The target is an acyl carrier protein from the Sinorhizobium/Ensifer group of bacteria. Its binding site is mostly helical, a patch of valines and leucines bordered by charged and polar side chains.

Target sequence: MSDHQLYLSQVADVIRELFDEYDGPITLETTARDVPQWDSLSNVRLMVLIEQELAVRFSTAEVQGFKNLGSLIDAVVKRKQN

Starting design, a 75-residue minibinder: SEEESAAEAVRKVIFTGDASLSELYNLKGRLENIVANYEAKLADGTITEEYKLAYKQFQDYLALIKSEITKKENQ

Modelled complex:
């Protein structure tokens, strides 16, 4: 399993737990618009829970600038390489 | 910094889920002061992209803490 696939799997677990009414796909292209429960307040919760689960800490710019899960996973990969 | 300390307090609230109303109101006030400082800088006109992003992030933190207060008061 690639590093991206591993981290996507872990992030998807957090998403499914937090947004428990969502049963659609979770891919690198997934955005908040795809997930009805995912709003600005729940985004704060989601980022904190991802940080805890993956043992990373995103910068302010990263949190505010993620376009989709792919960009989030890229940030995780970058943090883990350091 | 107070910003880093308040952000960590928000993370703790989310992760533990057991903050008291007293703790939530204290954090709300701290976040309100932080947001007010950012708003004063907007009026000053010396705005960077990094500053705008931080301002939005602390607005989101404040909104979340207000929501937590409402939830706990309705229990």
């Amino acid at each position: 399993m690639s590093d991206h696939q591993l981290y996507l799997s872990q992030v998807a677990d957090v998403i499914r737990e937090l947004f428990d009414e969502y049963d659609g796909p979770i891919t690198l292209e997934t955005t908040a618009r795809d997930v009805p429960q995912w709003d600005s307040l729940s985004n704060v919760r989601l980022m904190v829970l991802i940080e805890q689960e993956l043992a990373v800490r995103f910068s302010t710019a990263e949190v505010q600038g993620f376009k989709n899960l792919g960009s989030l996973i890229d940030a995780v990969v970058k943090r883990k390489q350091n | 910094s107070e910003e880093e300390s308040a952000a960590e307090a928000v993370r703790k609230v989310i992760f533990t889920g057991d903050a008291s109303l007293s703790e939530l109101y204290n954090l709300k006030g701290r976040l309100e002061n932080i947001v007010a400082n950012y708003e004063a800088k907007l009026a000053d006109g010396t705005i960077t992209e990094e500053y705008k992003l931080a301002y939005k992030q602390f607005q989101d933190y404040l909104a979340l803490i207000k929501s937590e207060i409402t939830k706990k008061e309705n229990q």

The binder's first and third helices face the site, where target Val44 and Val48 offer nonpolar surface, Arg45, Glu51 and Arg57 carry charges, and Gln52, Thr60 and Gln64 can form hydrogen bonds. All structures and binding effects here come from computation, and none is an experimental result. Each mutant is made from the running best, initially the starting design, and compared with it. Changes are always in the binder.

## Mutant 1: position 56

Lys56, in the third helix, rests against target Gln64. Changing Lys56 to Ser is predicted to weaken binding. Serine hardly reaches the glutamine, and the lost packing may outweigh new contacts from binder Ile14 to target Leu49 and binder Asp60 to target Val44.

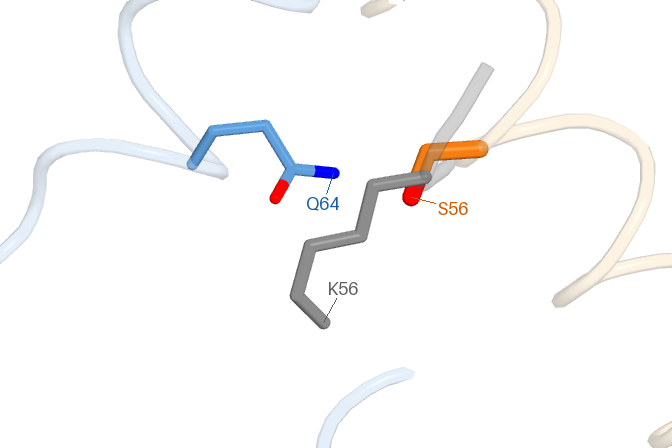
Lys56 to Ser beside target Gln64, with the old side chain gray, the new one orange and the target blue. In every panel, a dashed line is a polar contact in that particular model; only those that persist from model to model count as bonds in the text.

## Mutant 2: positions 11 and 14

This mutant changes Arg11 to Glu and Ile14 to Glu in the first helix. Arg11 forms a salt bridge with target Glu51 and lies against target Val48 and the like-charged Arg57, while Ile14 covers target Val44, Arg45 and Val48. Predicted binding is much weaker, and no reliable complex emerges. Repulsion from target Glu51 and burial of a charge against the valines could both contribute.

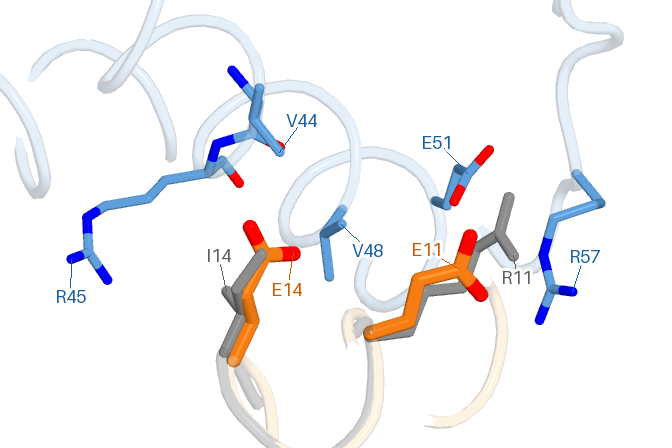
Arg11 to Glu and Ile14 to Glu, laid onto the earlier pose, with target Val44, Arg45, Val48, Glu51 and Arg57.

## Mutant 3: positions 8 and 61

Glu8, in the first helix, pairs with target Arg57, and Tyr61, in the third, touches target Val44. Changing Glu8 to Arg and Tyr61 to Thr is predicted to weaken binding greatly. The binder cannot be placed with confidence, perhaps because an attraction becomes a repulsion while a large packing surface shrinks.

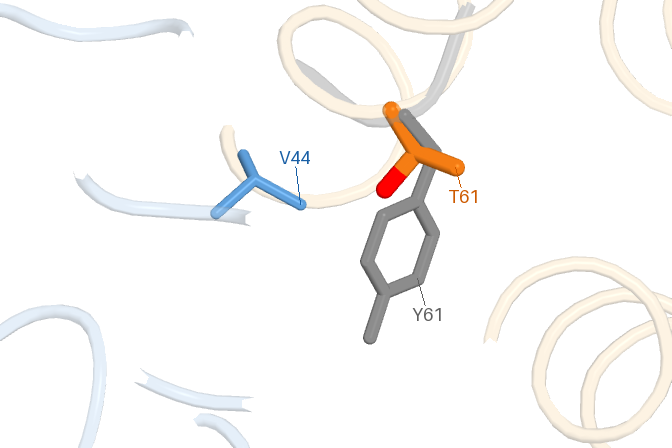
Tyr61 to Thr, overlaid on the earlier pose beside target Val44.

## Mutant 4: position 68

Changing Glu68 to Gln neutralizes a third-helix residue that forms a salt bridge with target Arg45. Predicted binding is about the same, and the change is not kept. Glutamine hydrogen-bonds to the same arginine, which suggests that a neutral polar partner is enough.

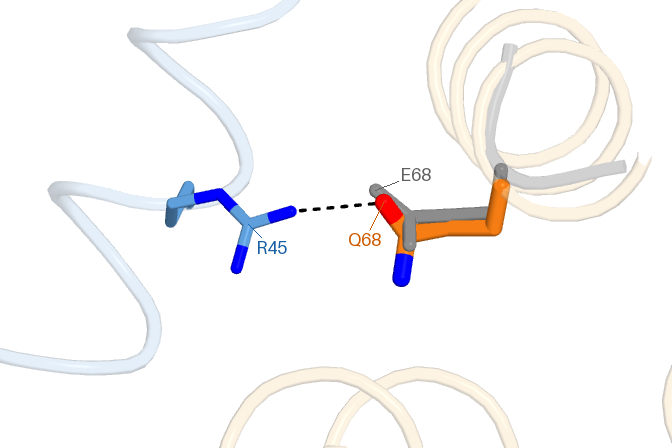
Glu68 to Gln beside target Arg45.

## Mutant 5: positions 11 and 60

Here Arg11 to Met accompanies Asp60 to Arg. Arg11 pairs with target Glu51, whereas Asp60, in the third helix, only grazes target Leu41, Val44 and Gln64. Predicted binding is far weaker, with no dependable pose. Methionine cannot form the salt bridge, though the bulk and reversed charge at position 60 may also matter.

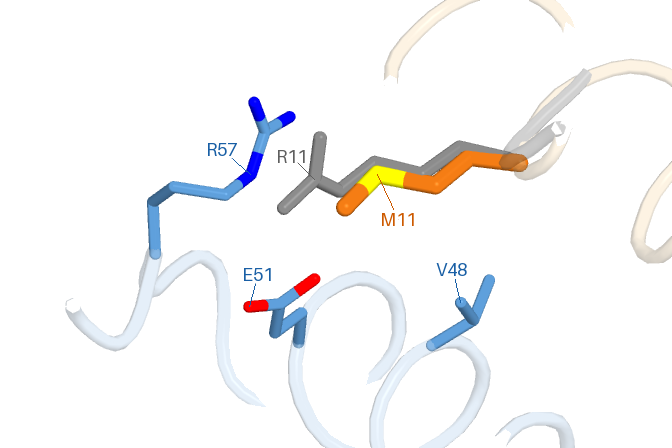
Arg11 to Met, laid onto the earlier pose near target Val48, Glu51 and Arg57.

## Mutant 6: positions 11 and 56

Changing Arg11 to Trp and Lys56 to Leu replaces the partners of target Glu51 and Gln64 with hydrophobic residues. The pair is predicted to weaken binding sharply and leaves the binder's placement uncertain. A rigid, uncharged ring probably substitutes poorly for arginine, but the leucine's share is unknown.

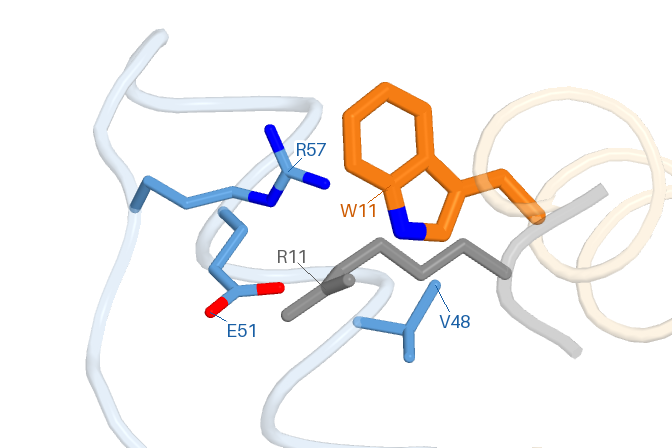
Arg11 to Trp with target Val48, Glu51 and Arg57.

## Mutant 7: positions 11 and 68

Arg11 and Glu68 form salt bridges with target Glu51 and Arg45, respectively. With Arg11 to Gln and Glu68 to Tyr, predicted binding is much weaker, and no convincing complex forms. Since mutant 4 tolerates a neutral residue 68, the likelier causes are the missing arginine or the tyrosine's bulk.

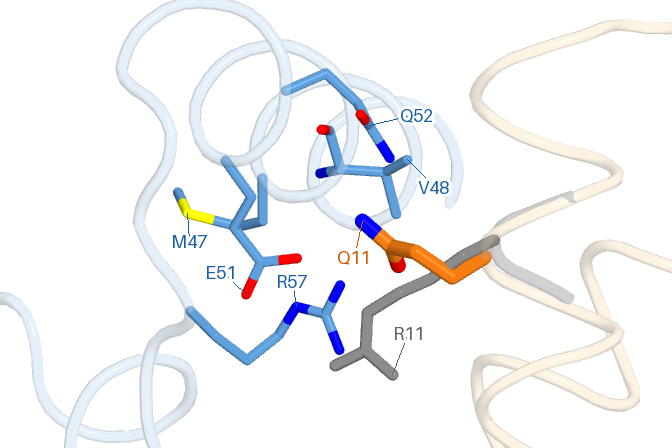
Arg11 to Gln, overlaid on the earlier pose near target Val48, Glu51, Gln52 and Arg57.

## Mutant 8: position 15

Phe15, in the first helix, lies against target Gln52. Changing Phe15 to Tyr is predicted to strengthen binding, and this mutant replaces the starting design as the running best. The ring keeps its contact, and binder Ile14 now reaches target Leu49. The hydroxyl may suit this polar edge, although no new hydrogen bond appears.

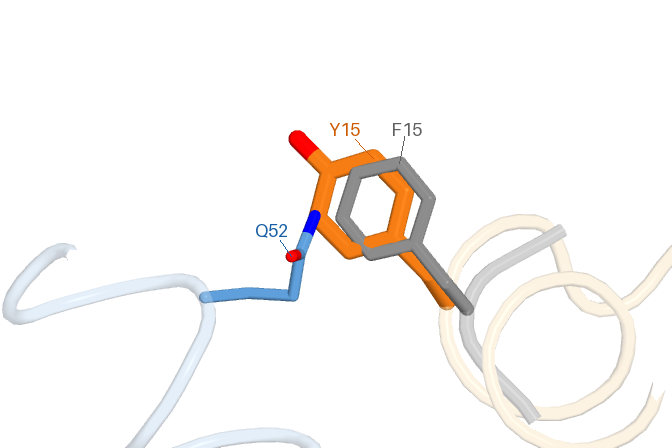
Phe15 to Tyr beside target Gln52.

## Mutant 9: position 56

In the running best, Lys56 only brushes target Gln64. Changing Lys56 to Thr leaves predicted binding essentially level, so lysine stays. Threonine sits against the glutamine, its extra methyl group perhaps supplying packing that serine lacks.

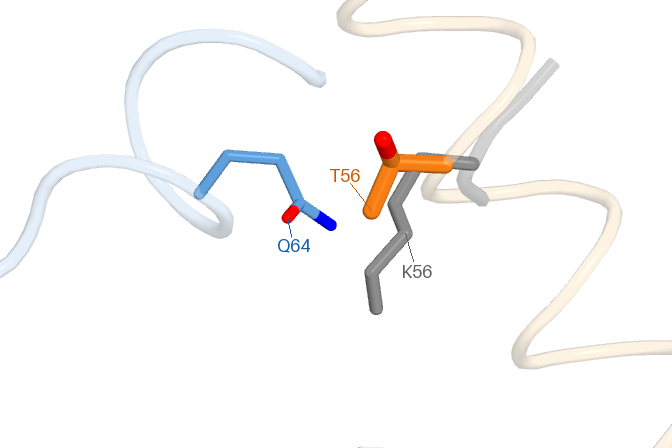
Lys56 to Thr beside target Gln64.

## Mutant 10: positions 14 and 57

Ile14 now touches target Arg45, Val48 and Leu49, and binder Gln57, in the third helix, hydrogen-bonds to target Thr60. Changing Ile14 to Met and Gln57 to Tyr is predicted to weaken binding greatly. Methionine retains only target Val48, and tyrosine touches Thr60 without the hydrogen bond. These losses seem to outweigh gains elsewhere, including a backbone hydrogen bond between binder Leu53 and target Gln64.

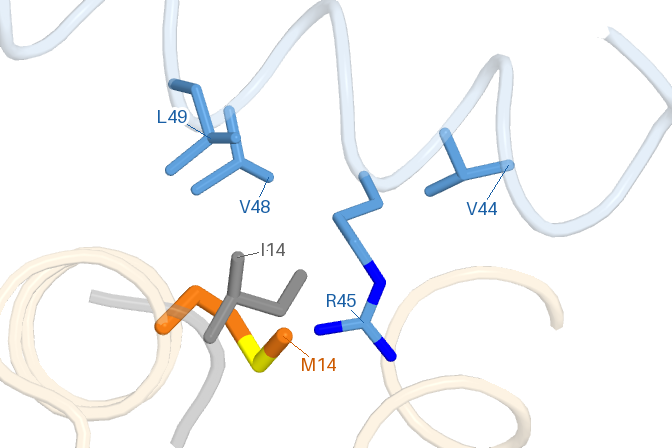
Ile14 to Met with target Val44, Arg45, Val48 and Leu49.

## Mutant 11: positions 14 and 15

Ile14 to Trp and Tyr15 to His alter neighbors that rest on the target's nonpolar patch and its Gln52. Predicted binding is far weaker. Without a trustworthy pose the cause is uncertain, but tryptophan may be too large for the space that isoleucine fills.

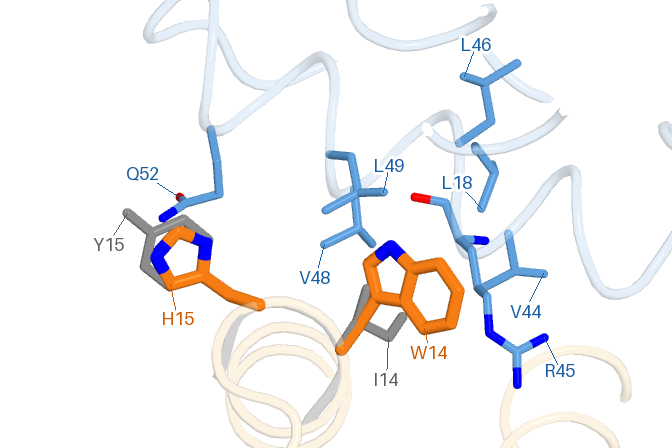
Ile14 to Trp and Tyr15 to His, laid onto the earlier pose near target Val44, Arg45, Val48, Leu49 and Gln52.

## Mutant 12: positions 11 and 15

Arg11 to Lys keeps the charge facing target Glu51, while Tyr15 to Phe restores the starting ring beside target Gln52. Together they are predicted to weaken binding by a wide margin. Phenylalanine still meets Gln52, and lysine keeps the salt bridge and the contact with target Val48. However, it stays near target Arg57 without packing against it, a probable cost on top of undoing mutant 8.

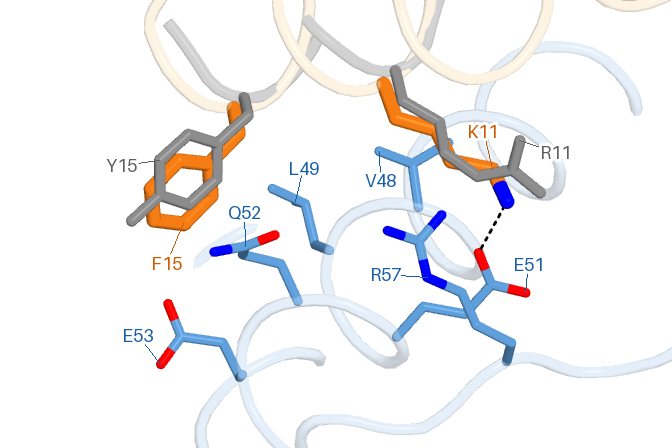
Arg11 to Lys and Tyr15 to Phe with target Val48, Glu51, Gln52 and Arg57.

## Mutant 13: positions 15 and 60

In the running best, Tyr15 contacts target Gln52 and Asp60 leans on target Val44. With Tyr15 to Ala and Asp60 to Asn, predicted binding is weaker. Asparagine keeps its contact, but alanine scarcely reaches Gln52, and binder Gln57 loses its hydrogen bond to target Thr60. Either loss could contribute.

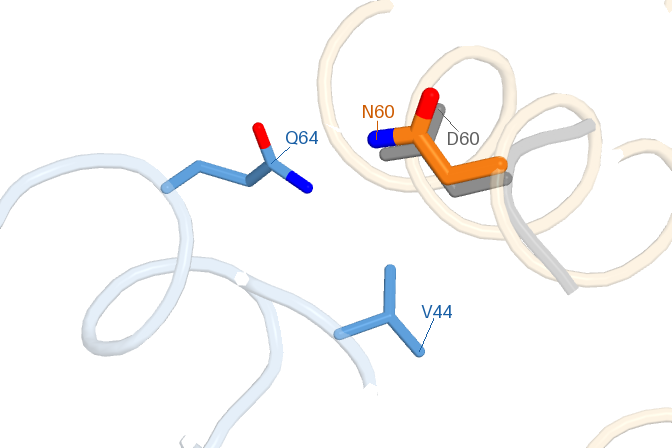
Asp60 to Asn with target Val44 and Gln64.

## Mutant 14: position 14

Ile14 to Gln, made alone, replaces the side chain covering target Arg45, Val48 and Leu49. It is predicted to weaken binding severely, and the binder finds no well-defined position. A polar amide is probably costly to bury against valine and leucine, whose side chains offer no hydrogen bonds.

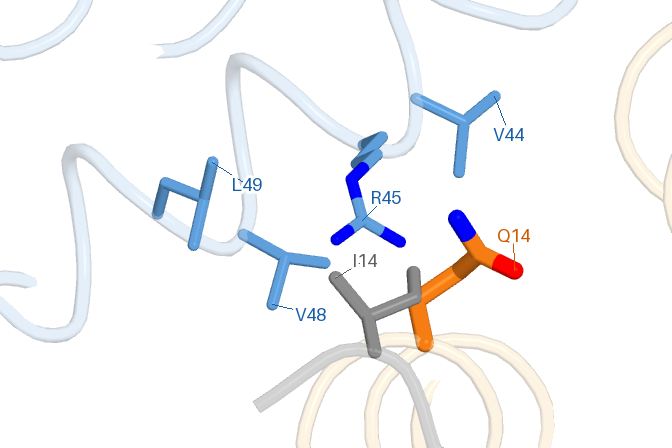
Ile14 to Gln, overlaid on the earlier pose with target Val44, Arg45, Val48 and Leu49.

## Mutant 15: positions 15 and 51

This mutant combines Tyr15 to Leu with Tyr51 to Glu. Tyr15 touches target Gln52, while binder Tyr51, in the third helix, has no consistent target contact. Predicted binding is stronger, and both changes enter the running best. Leucine reaches target Val48 as well as Gln52, and binder Ile14 trades target Leu49 for Val44. The leucine's packing is a plausible reason, but the new glutamate, though also without lasting contact, could act indirectly.

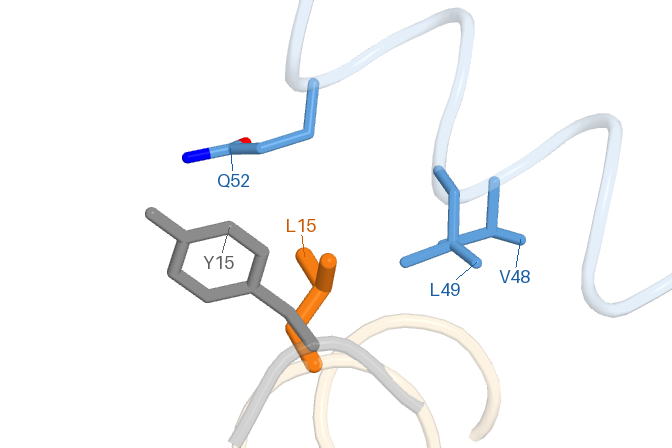
Tyr15 to Leu with target Val48, Leu49 and Gln52.

## Mutant 16: positions 11 and 68

Arg11 to Lys and Glu68 to Gln alter the salt-bridge partners of target Glu51 and Arg45. The combination is predicted to weaken binding. Glutamine hydrogen-bonds to Arg45, lysine again keeps its bridge but loses packing against target Arg57, and binder Ile14 slips off target Val44. Because the glutamine alone makes little difference in mutant 4, lysine is the likelier cause.

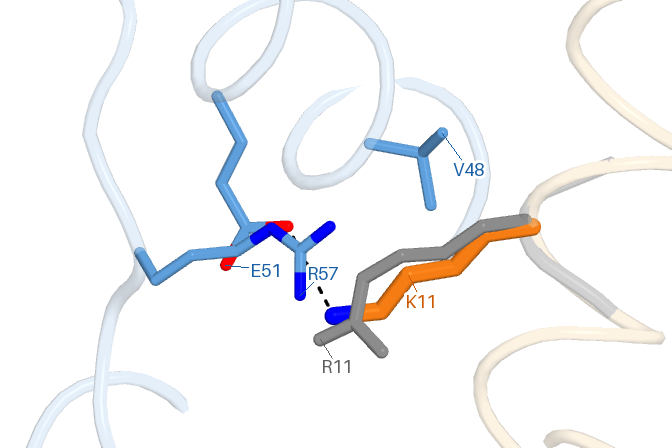
Arg11 to Lys with target Val48, Glu51 and Arg57.

## Mutant 17: positions 61 and 67

Along the third helix, Tyr61 rests on target Val44 and Ser67 skims target Leu41. With Tyr61 to Ile and Ser67 to Phe, predicted binding is roughly unchanged, and neither is kept. Isoleucine holds on to Val44 and phenylalanine settles against Leu41, while binder Ile14 loses its contact with Val44. The gain and loss may cancel.

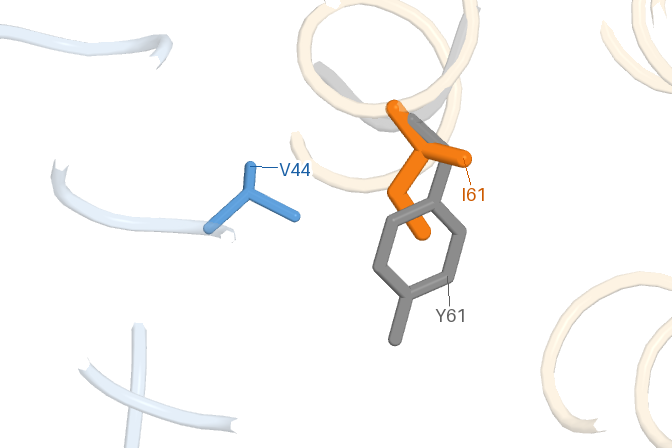
Tyr61 to Ile beside target Val44.

## Mutant 18: positions 10 and 64

Val10, in the first helix, has no persistent target contact, while binder Leu64, in the third, lies against target Val44 and Arg45. Changing Val10 to Ile and Leu64 to Phe is predicted to strengthen binding, giving a new running best. Isoleucine just grazes Val44, and phenylalanine keeps both of leucine's partners. Binder Gln57 gains packing against target Val63 and Gln64, and binder Phe58 against target Thr60. The larger side chains may seat the third helix more snugly, though their effects cannot be separated.

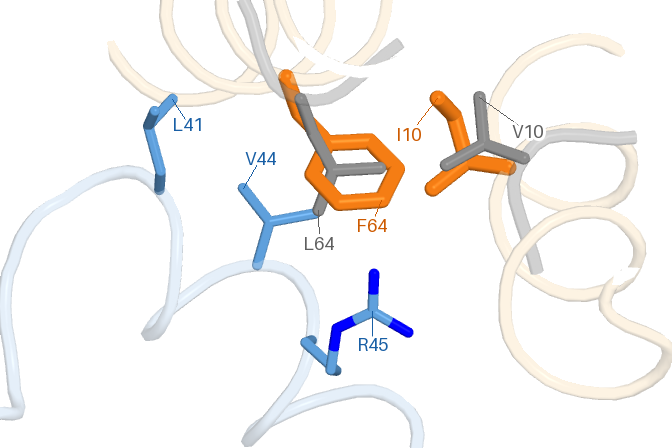
Leu64 to Phe and Val10 to Ile with target Leu41, Val44 and Arg45.

## What the predictions favor

Mutant 18 is the best design overall, with predicted binding far stronger than the start's and a confidently modelled interface. It carries Val10 to Ile, Phe15 to Leu, Tyr51 to Glu and Leu64 to Phe.

Final sequence: SEEESAAEAIRKVILTGDASLSELYNLKGRLENIVANYEAKLADGTITEEEKLAYKQFQDYLAFIKSEITKKENQ

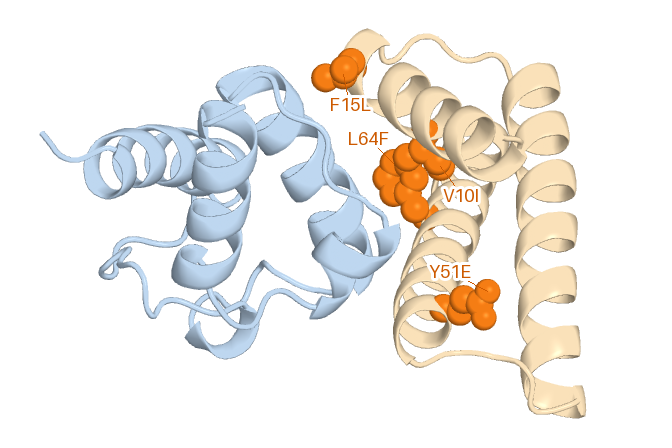
The final complex, with the target pale blue, the binder pale orange and side chains that differ from the start as orange spheres.

The predictions favor close-fitting nonpolar cover over target Val44 and Val48. Binder position 14 does best with isoleucine among the residues tried. Leucine at 15 and phenylalanine at 64 add to this cover, though each is tested only alongside another change, and binder Tyr61 also lies over the patch.

Around this center, the predictions favor arginine at binder position 11, which both pairs with target Glu51 and lies along target Val48 and Arg57. Every mutant replacing it has weaker predicted binding, even with lysine, although all carry a second change. Binder Glu8 complements target Arg57, and either glutamate or glutamine at binder position 68 suits target Arg45. Binder Gln57 supplies packing and hydrogen bonding around target Thr60 and Gln64, where binder position 56 accepts lysine or threonine.

The predictions argue against serine at binder position 56 and a polar residue at 14. Less directly, paired changes also warn against oversized residues at 14, very small ones at 15, and charge reversals at 8 and 11.